# Shaping a nanobody against Immunity protein 22

A glutamine at the edge of a run of acidic residues marks this site on Immunity protein 22, from a polymorphic toxin system of Actinomycetes. It sits in a long loop, with two helices nearby.

Target sequence: MGTMVSVRGWLQCDDGQLAQIKEIVEADDPEHTYSGGWAFPARQYNAVRWAFYGGDIRAVSLDWFEERLRQIAQLPASCQDDEYDERPRGLFLVSHDVEGMSEWRVHNGGLAIGLPDGDYHYLDA

Starting nanobody: QWQLVESGGGLVQAGGSLRLSCTASGFTVSDAIMGWYRQTAGNEREWVAFILVDGFTIYADSVKGRFTISRDNAKNTVYLQMNSLKPEDTAVYYCAALEDGSKKFSWGQGTPVTVSS

In silico complex, binder last:
């Protein structure tokens, strides 16, 4: 029985982090079954970069997706000033066919999974 | 208290190799994100290579294929093997450790690397 999970979300990062994200999302996906859901907009005027995801994943593969996000969350900033370490941040809405919706928050070097609560101020920190 | 002690820097000719070491105390290297930044005068520290908690390795494009980061848990040490060195690799190399959930690195003292042409 192939229970499905719908995933859609985004990451905010810098240029060096984006290069690493592209490599991480291909890890352990040799047939490109799920990594094809990633989209990488072209550079705009500033150093902020983005990665977006949209796709359906078999529930048995959700641990793979979670592991990719936990690796991404750890990525150190490409350049370090003395004041801040700007690791990637993001939000994924994950709709499990059986268990319902959860929010997967990428922030502070980790991945926090919880019920939707409508508070997104961590994105402004 | 977390401490990082670097060694292995020095003067080397272009095309040569060096191996940097970073020995940690106060924590286990496999429990932290460990790696290296480098810095030239008047510039920000730039990211070079890191090993993630699960052992996954990441490299800046400028060093990919030439540098290799590795971890020896028995010695609580992280290594940066630098091959095919170029003059533009000249910098002070800093070992960095980042605990889960922290915004601040613990830094080593820095070890100078000079690559002469």
């Amino acid at each position: 029985m192939g229970t499905m999970v719908s995933v859609r979300g985004w990451l905010q990062c810098d240029d060096g982090q984006l290069a690493q994200i592209k490599e991480i999302v291909e890890a352990d996906d040799p047939e490109h079954t799920y990594s094809g859901g990633w989209a990488f907009p072209a550079r705009q005027y500033n150093a902020v970069r983005w990665a977006f995801y949209g796709g359906d994943i078999r529930a048995v593969s959700l641990d793979w997706f979670e592991e990719r996000l936990r690796q991404i969350a750890q990525l150190p900033a490409s350049c370090q000033d003395d004041e801040y370490d700007e690791r990637p941040r993001g939000l994924f809405l994950v709709s499990h066919d059986v268990e319902g919706m959860s929010e997967w928050r990428v922030h502070n070097g980790g991945l926090a999974i919880g019920l939707p609560d409508g508070d997104y101020h961590y994105l402004d920190a | 208290q977390w401490q990082l002690v670097e060694s292995g820097g020095g003067l080397v000719q272009a095309g040569g190799s060096l191996r940097l070491s970073c020995t940690a105390s106060g924590f286990t290297v496999s429990d932290a994100i460990m790696g290296w930044y480098r810095q030239t005068a008047g510039n920000e520290r730039e990211w070079v290579a890191f090993i993630l908690v699960d052992g996954f390795t990441i490299y800046a494009d400028s060093v990919k294929g030439r540098f290799t980061i590795s971890r020896d848990n028995a010695k609580n040490t992280v290594y940066l093997q630098m091959n095919s060195l170029k003059p533009e690799d000249t910098a002070v190399y800093y070992c960095a450790a980042l605990e889960d959930g922290s915004k601040k690195f613990s830094w080593g003292q820095g070890t100078p690397v000079t690559v002469s042409s």

That glutamine is the target's Q80, and the binder's Y37, R45, F105 and W107 surround it. The binder's CDR2 lies against the helices, while CDR3 reaches the target's R87. Numbering is sequential along each chain and follows no antibody scheme. All structures and outcomes here are computed, and none is confirmed by experiment. Each mutant is compared with its parent, the best design so far.

## The helical face and its surroundings

The binder bearing L52->H and Y59->H in CDR2 and L98->E in CDR3 is predicted to engage the target less tightly than the parent does. In the parent, L52 rests against the target's Q71 and Q74, the Y59 backbone hydrogen-bonds to Q20, and L98 lies against R87. The mutant cannot be placed reliably. Making two nonpolar contacts polar may be costly, even with a glutamate offered to an arginine.

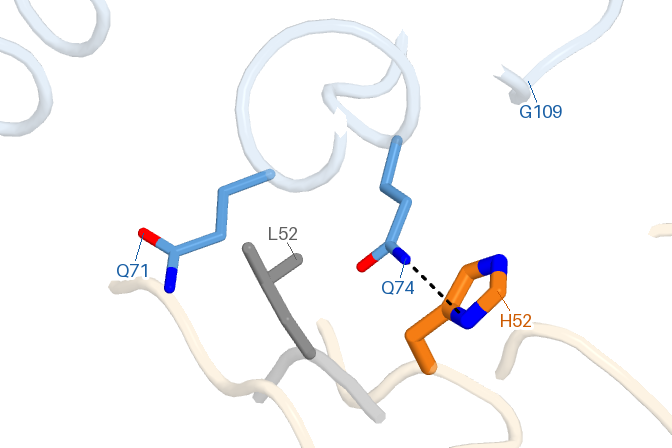
L52->H near the target's Q71, Q74 and G109, with the old side chain gray, the new one orange and target residues blue. Each close-up shows one of several predicted models, with close polar atoms joined by dashes; the text follows the consensus of the predictions, so the two can differ.

For predicted binding, I33->A in CDR1 with D54->S in CDR2 is detrimental. The parent's I33 meets the target's Q74, and D54 hydrogen-bonds to Q71 despite lying near the like-charged E67. Serine would relieve that repulsion but might lose the bond. With the mutant's position uncertain, neither edit can be singled out.

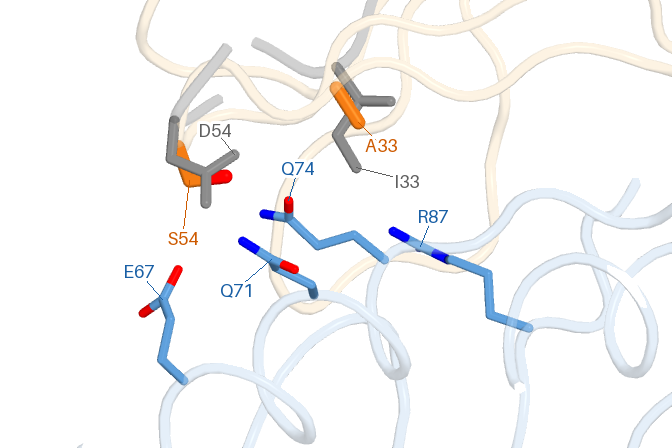
D54->S and I33->A with the target's E67, Q71, Q74 and R87.

The mutant with F56->R in CDR2 and L98->D and F105->Y in CDR3 performs worse than the parent in the prediction. The parent's F56 covers the target's I24 and Q71, while F105 contacts Q80 and D85. No dependable arrangement emerges, perhaps because charges replace hydrophobic packing at binder positions 56 and 98.

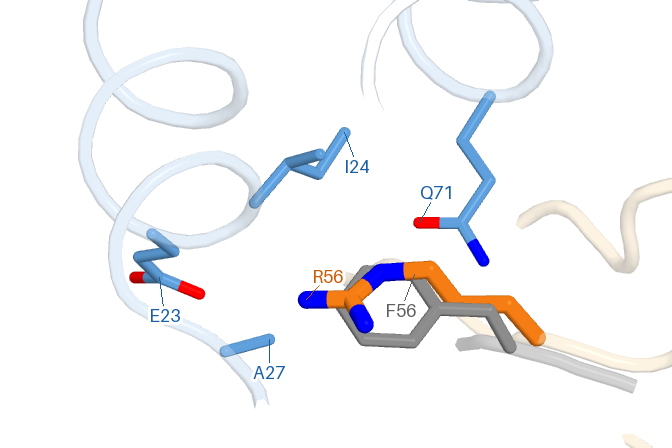
F56->R with the target's E23, I24, A27 and Q71.

With I33->W and L52->T, the binder is expected to hold the target less tightly than the parent does. Both original side chains touch the target's Q74. Enlarging one and shortening the other could spoil that fit, though the new geometry is unresolved.

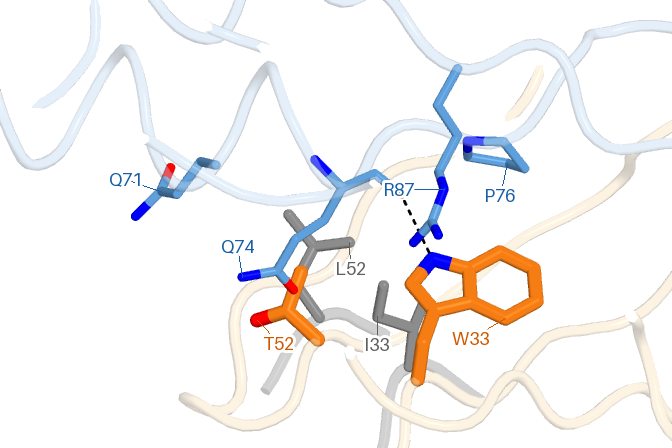
I33->W and L52->T with the target's Q71, Q74, P76 and R87.

## The CDR3 tip and the CDR2 contacts

The CDR3 edit D100->P is neutral for modelled binding. The aspartate only grazes the target's G109, and proline only grazes R87. The binder's G101 gains a backbone hydrogen bond with the target's N108, and its E44 settles against D81, but these bring no net advantage and the parent stays.

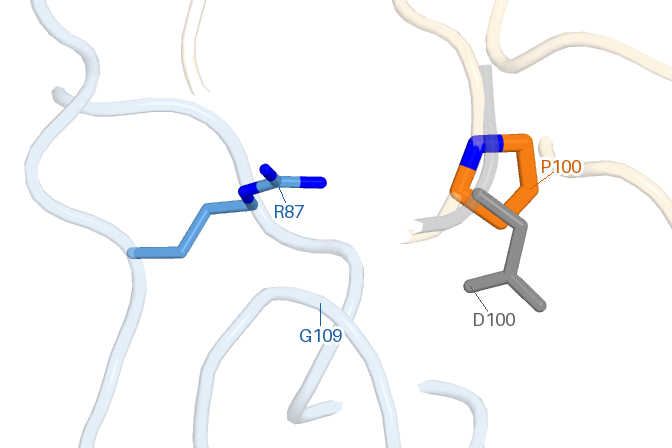
D100->P with the target's R87 and G109.

The mutant combining D54->T and D100->H is predicted to fare worse than the parent. Its contacts cannot be trusted. Since position 100 is peripheral and tolerates proline, suspicion falls on losing the aspartate that bonds to the target's Q71, although histidine may carry its own cost.

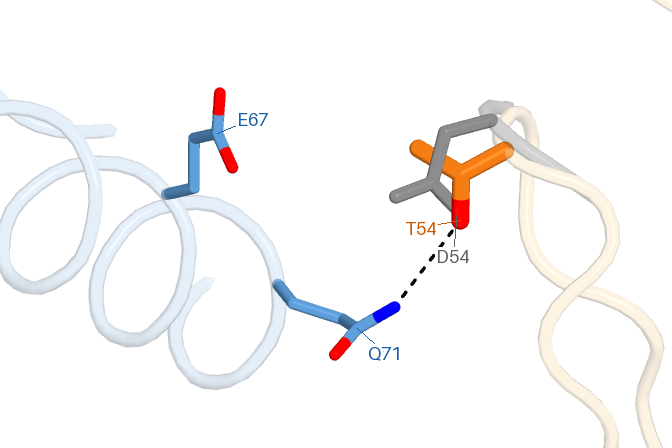
D54->T with the target's E67 and Q71.

The binder bearing L52->T alone is computed to engage less tightly than the parent does. It finds no well-defined placement. Threonine is shorter and more polar than leucine, and probably cannot span the target's Q71 and Q74. Glutamine has a polar tip, but its methylene groups offer a surface for nonpolar packing.

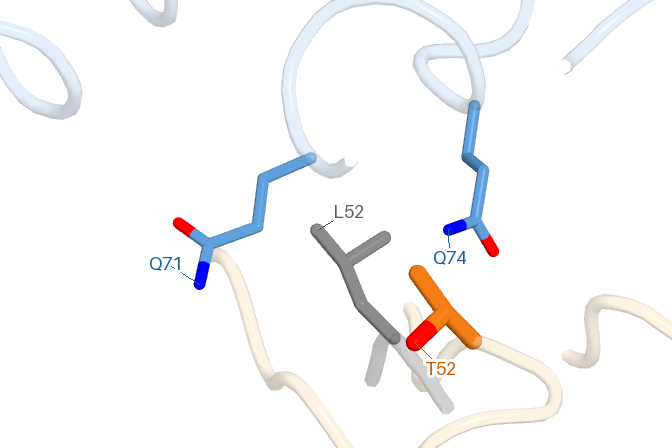
L52->T with the target's Q71 and Q74.

## The acidic loop and the helix before it

For predicted binding, V53->I in CDR2 with G101->N and K103->D in CDR3 is beneficial. The parent's V53 backbone bonds to the target's Q74, G101 skims R87 and N108, and K103 skims those two and D85. Afterwards, I53, N101 and D103 make only faint contact with Q74, R87 and Q80, respectively.

The whole binder shifts. Its F50, F56 and I58 gain packing against the target's Q20, D28 and E23, respectively. Its Y37 lets go of A77 and Q80, and its E44 escapes the like charge of D81. The gain may come from this rearrangement, and no single edit can claim it. All three carry forward.

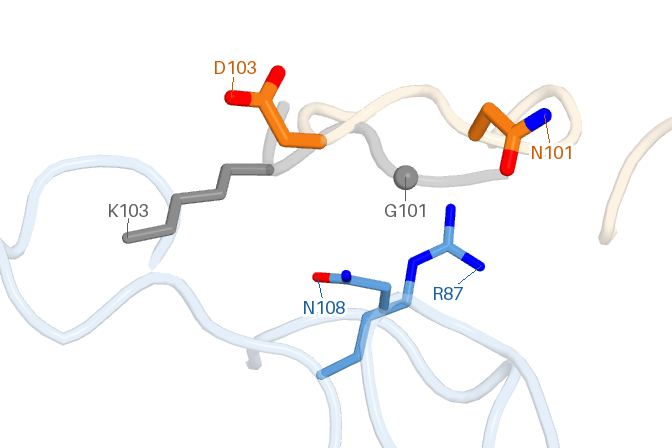
K103->D and G101->N with the target's R87 and N108, the old binder laid onto the new pose.

The mutant with I33->A and F105->Y performs far better than this parent in the prediction. Alanine gives up most of the contact with the target's Q74. F105 lay against the target's P76 and Q80, with a backbone bond to Q80, whereas Y105 lies against Q80 and D85 and hydrogen-bonds to the A77 backbone. The binder shifts again, shedding the recent packing gains of F50, F56 and I58, while its Y37 recovers A77 and Q80 and adds P76.

Tyrosine plausibly suits this loop because it offers both a ring for packing and a hydroxyl for exposed backbone, but the credit belongs to the pair. Both edits are kept. Each appeared earlier in a losing mutant, so a failed combination does not condemn all its members.

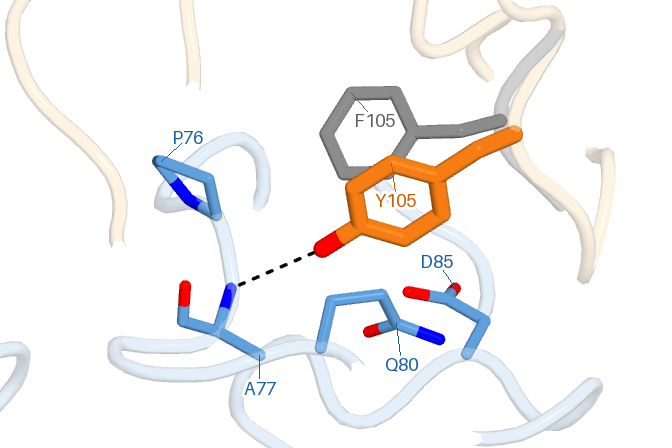
F105->Y with the target's P76, A77, Q80 and D85, the old binder laid onto the new pose.

With I53->S, D100->N and S102->Y, the binder is expected to engage about as tightly as the parent does. S53 trades packing for an extra hydrogen bond with the target's Q74, and N100 now reaches Q74 too. Binder positions 53 and 102 keep their backbone bonds, the former to Q74 and the latter to R87 and N108, which may explain the tolerance. The parent stays.

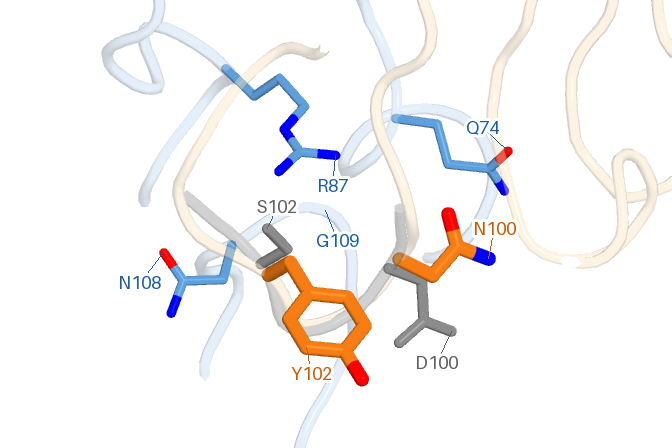
S102->Y and D100->N with the target's Q74, R87, N108 and G109.

The pair N101->D and D103->N is neutral for computed binding. Position 101 keeps its backbone bond with the target's N108, while position 103 loses one with D85 at no evident cost. The swap preserves the net charge of CDR3 and is not adopted.

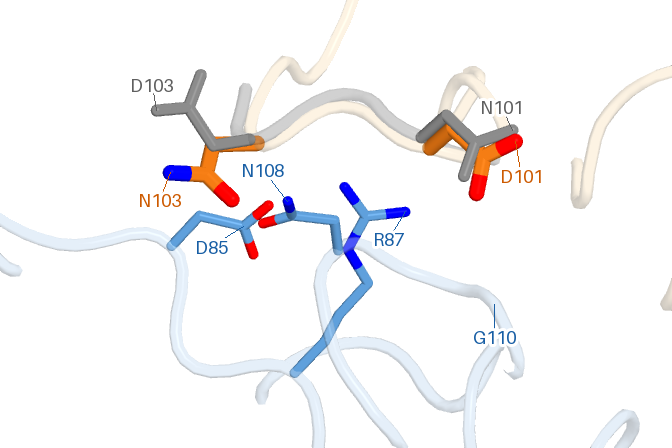
D103->N and N101->D with the target's D85, R87, N108 and G110.

## The two flanks of the interface

The F56->Y mutant is predicted to perform better than the parent. Both rings sit against the target's I24 and Q71, so the contacts do not explain the gain. A hydroxyl may simply suit the polar surroundings of this hydrophobic spot. The edit carries forward.

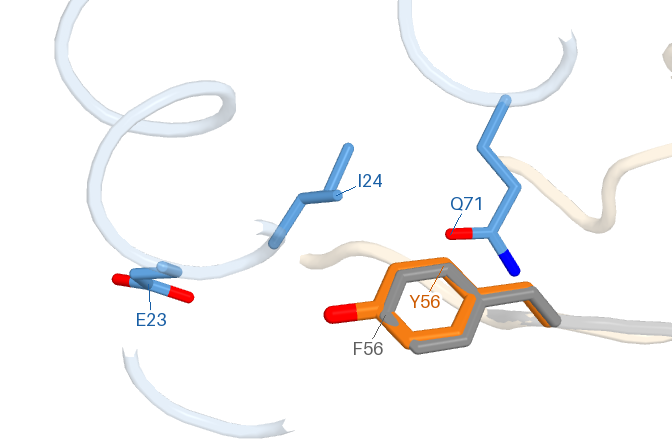
F56->Y with the target's E23, I24 and Q71.

The binder bearing Y59->P in CDR2 and K104->P in CDR3 is modelled as engaging less tightly than the parent does. Both original residues make only glancing contact. P59 gains a backbone bond to the target's Q20, and P104 presses against D85 and R87. However, the binder's S102 loses its bonds to R87 and N108, and its Y105 loses D85. Proline's rigid backbone may distort CDR3, though neither edit is tested alone.

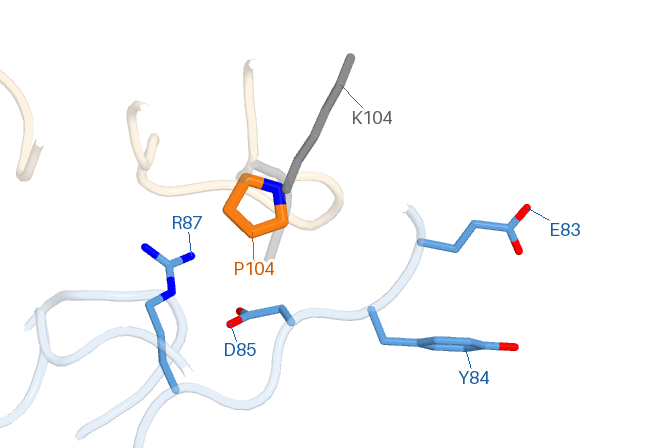
K104->P with the target's E83, Y84, D85 and R87.

For predicted binding, E99->R in CDR3 is neutral. Either residue bonds to the target's R87 through its own backbone, which probably explains why reversing the charge matters so little. The parent stays.

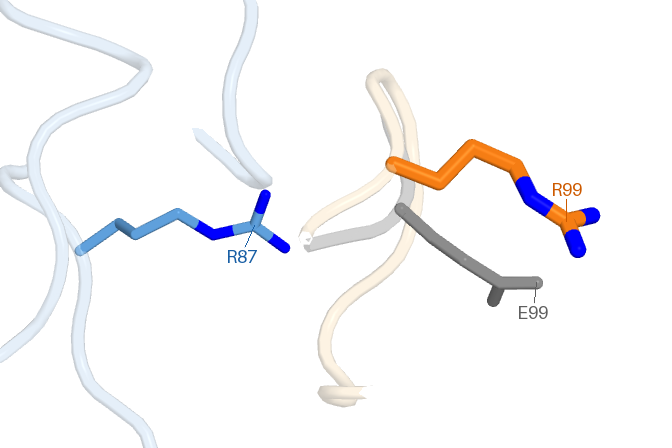
E99->R with the target's R87.

The Y59->F mutant performs on par with the parent in the prediction. Light contact with the target's Q20 becomes a backbone hydrogen bond. The hydroxyl appears dispensable, and the edit is not kept.

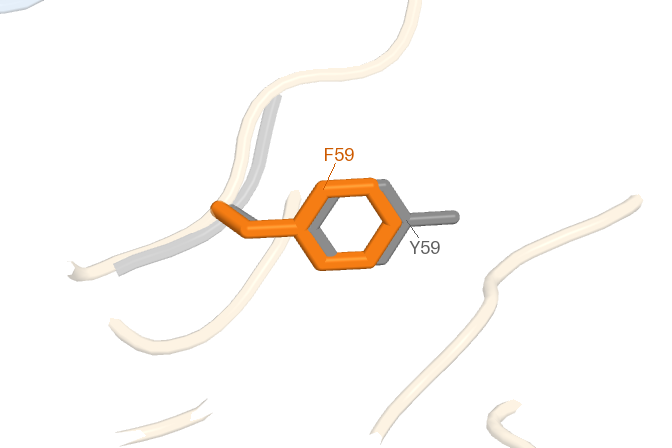
Y59->F, with no target residue close enough to be drawn.

## The whole interface

The best design carries I33->A, V53->I, F56->Y, G101->N, K103->D and F105->Y. It is predicted to bind far better than the starting nanobody, and its interface is modelled with confidence.

Final sequence: QWQLVESGGGLVQAGGSLRLSCTASGFTVSDAAMGWYRQTAGNEREWVAFILIDGYTIYADSVKGRFTISRDNAKNTVYLQMNSLKPEDTAVYYCAALEDNSDKYSWGQGTPVTVSS

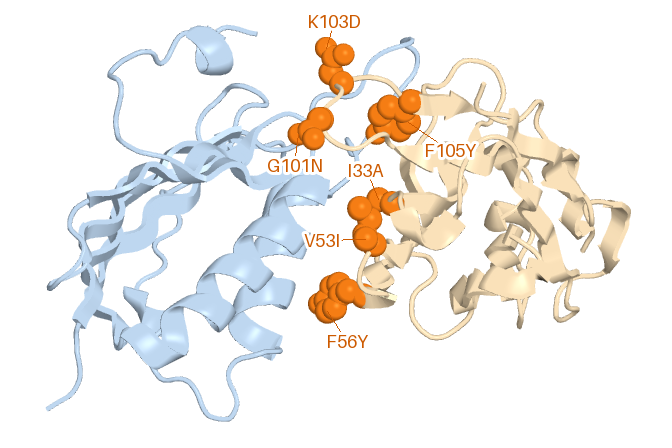
The final complex, with the target pale blue, the binder pale orange and the side chains that differ from the start as orange spheres.

The predictions favor aromatic side chains along the target's loop from P76 to D85. The binder's Y37, Y105 and W107 surround Q80, both tyrosines bond to the A77 backbone, and W47 and F50 cover S78 and P76. Tyrosine at 105 is favored together with a small alanine at 33.

Against the helices, they favor leucine at binder position 52, tyrosine over phenylalanine at 56 and, less certainly, aspartate at 54. The binder's I58 adds nonpolar packing, and its K64 forms a salt bridge with the target's E23.

In CDR3, positions 99 and 101 to 103 hold the target's D85, R87 and N108 through backbone bonds, so loop shape seems to matter more than side-chain identity. The clearest edit to avoid is threonine at 52. On the weaker evidence of combined edits, the predictions also disfavor a positive charge at 56, an acidic replacement for L98, and prolines at 59 and 104 together.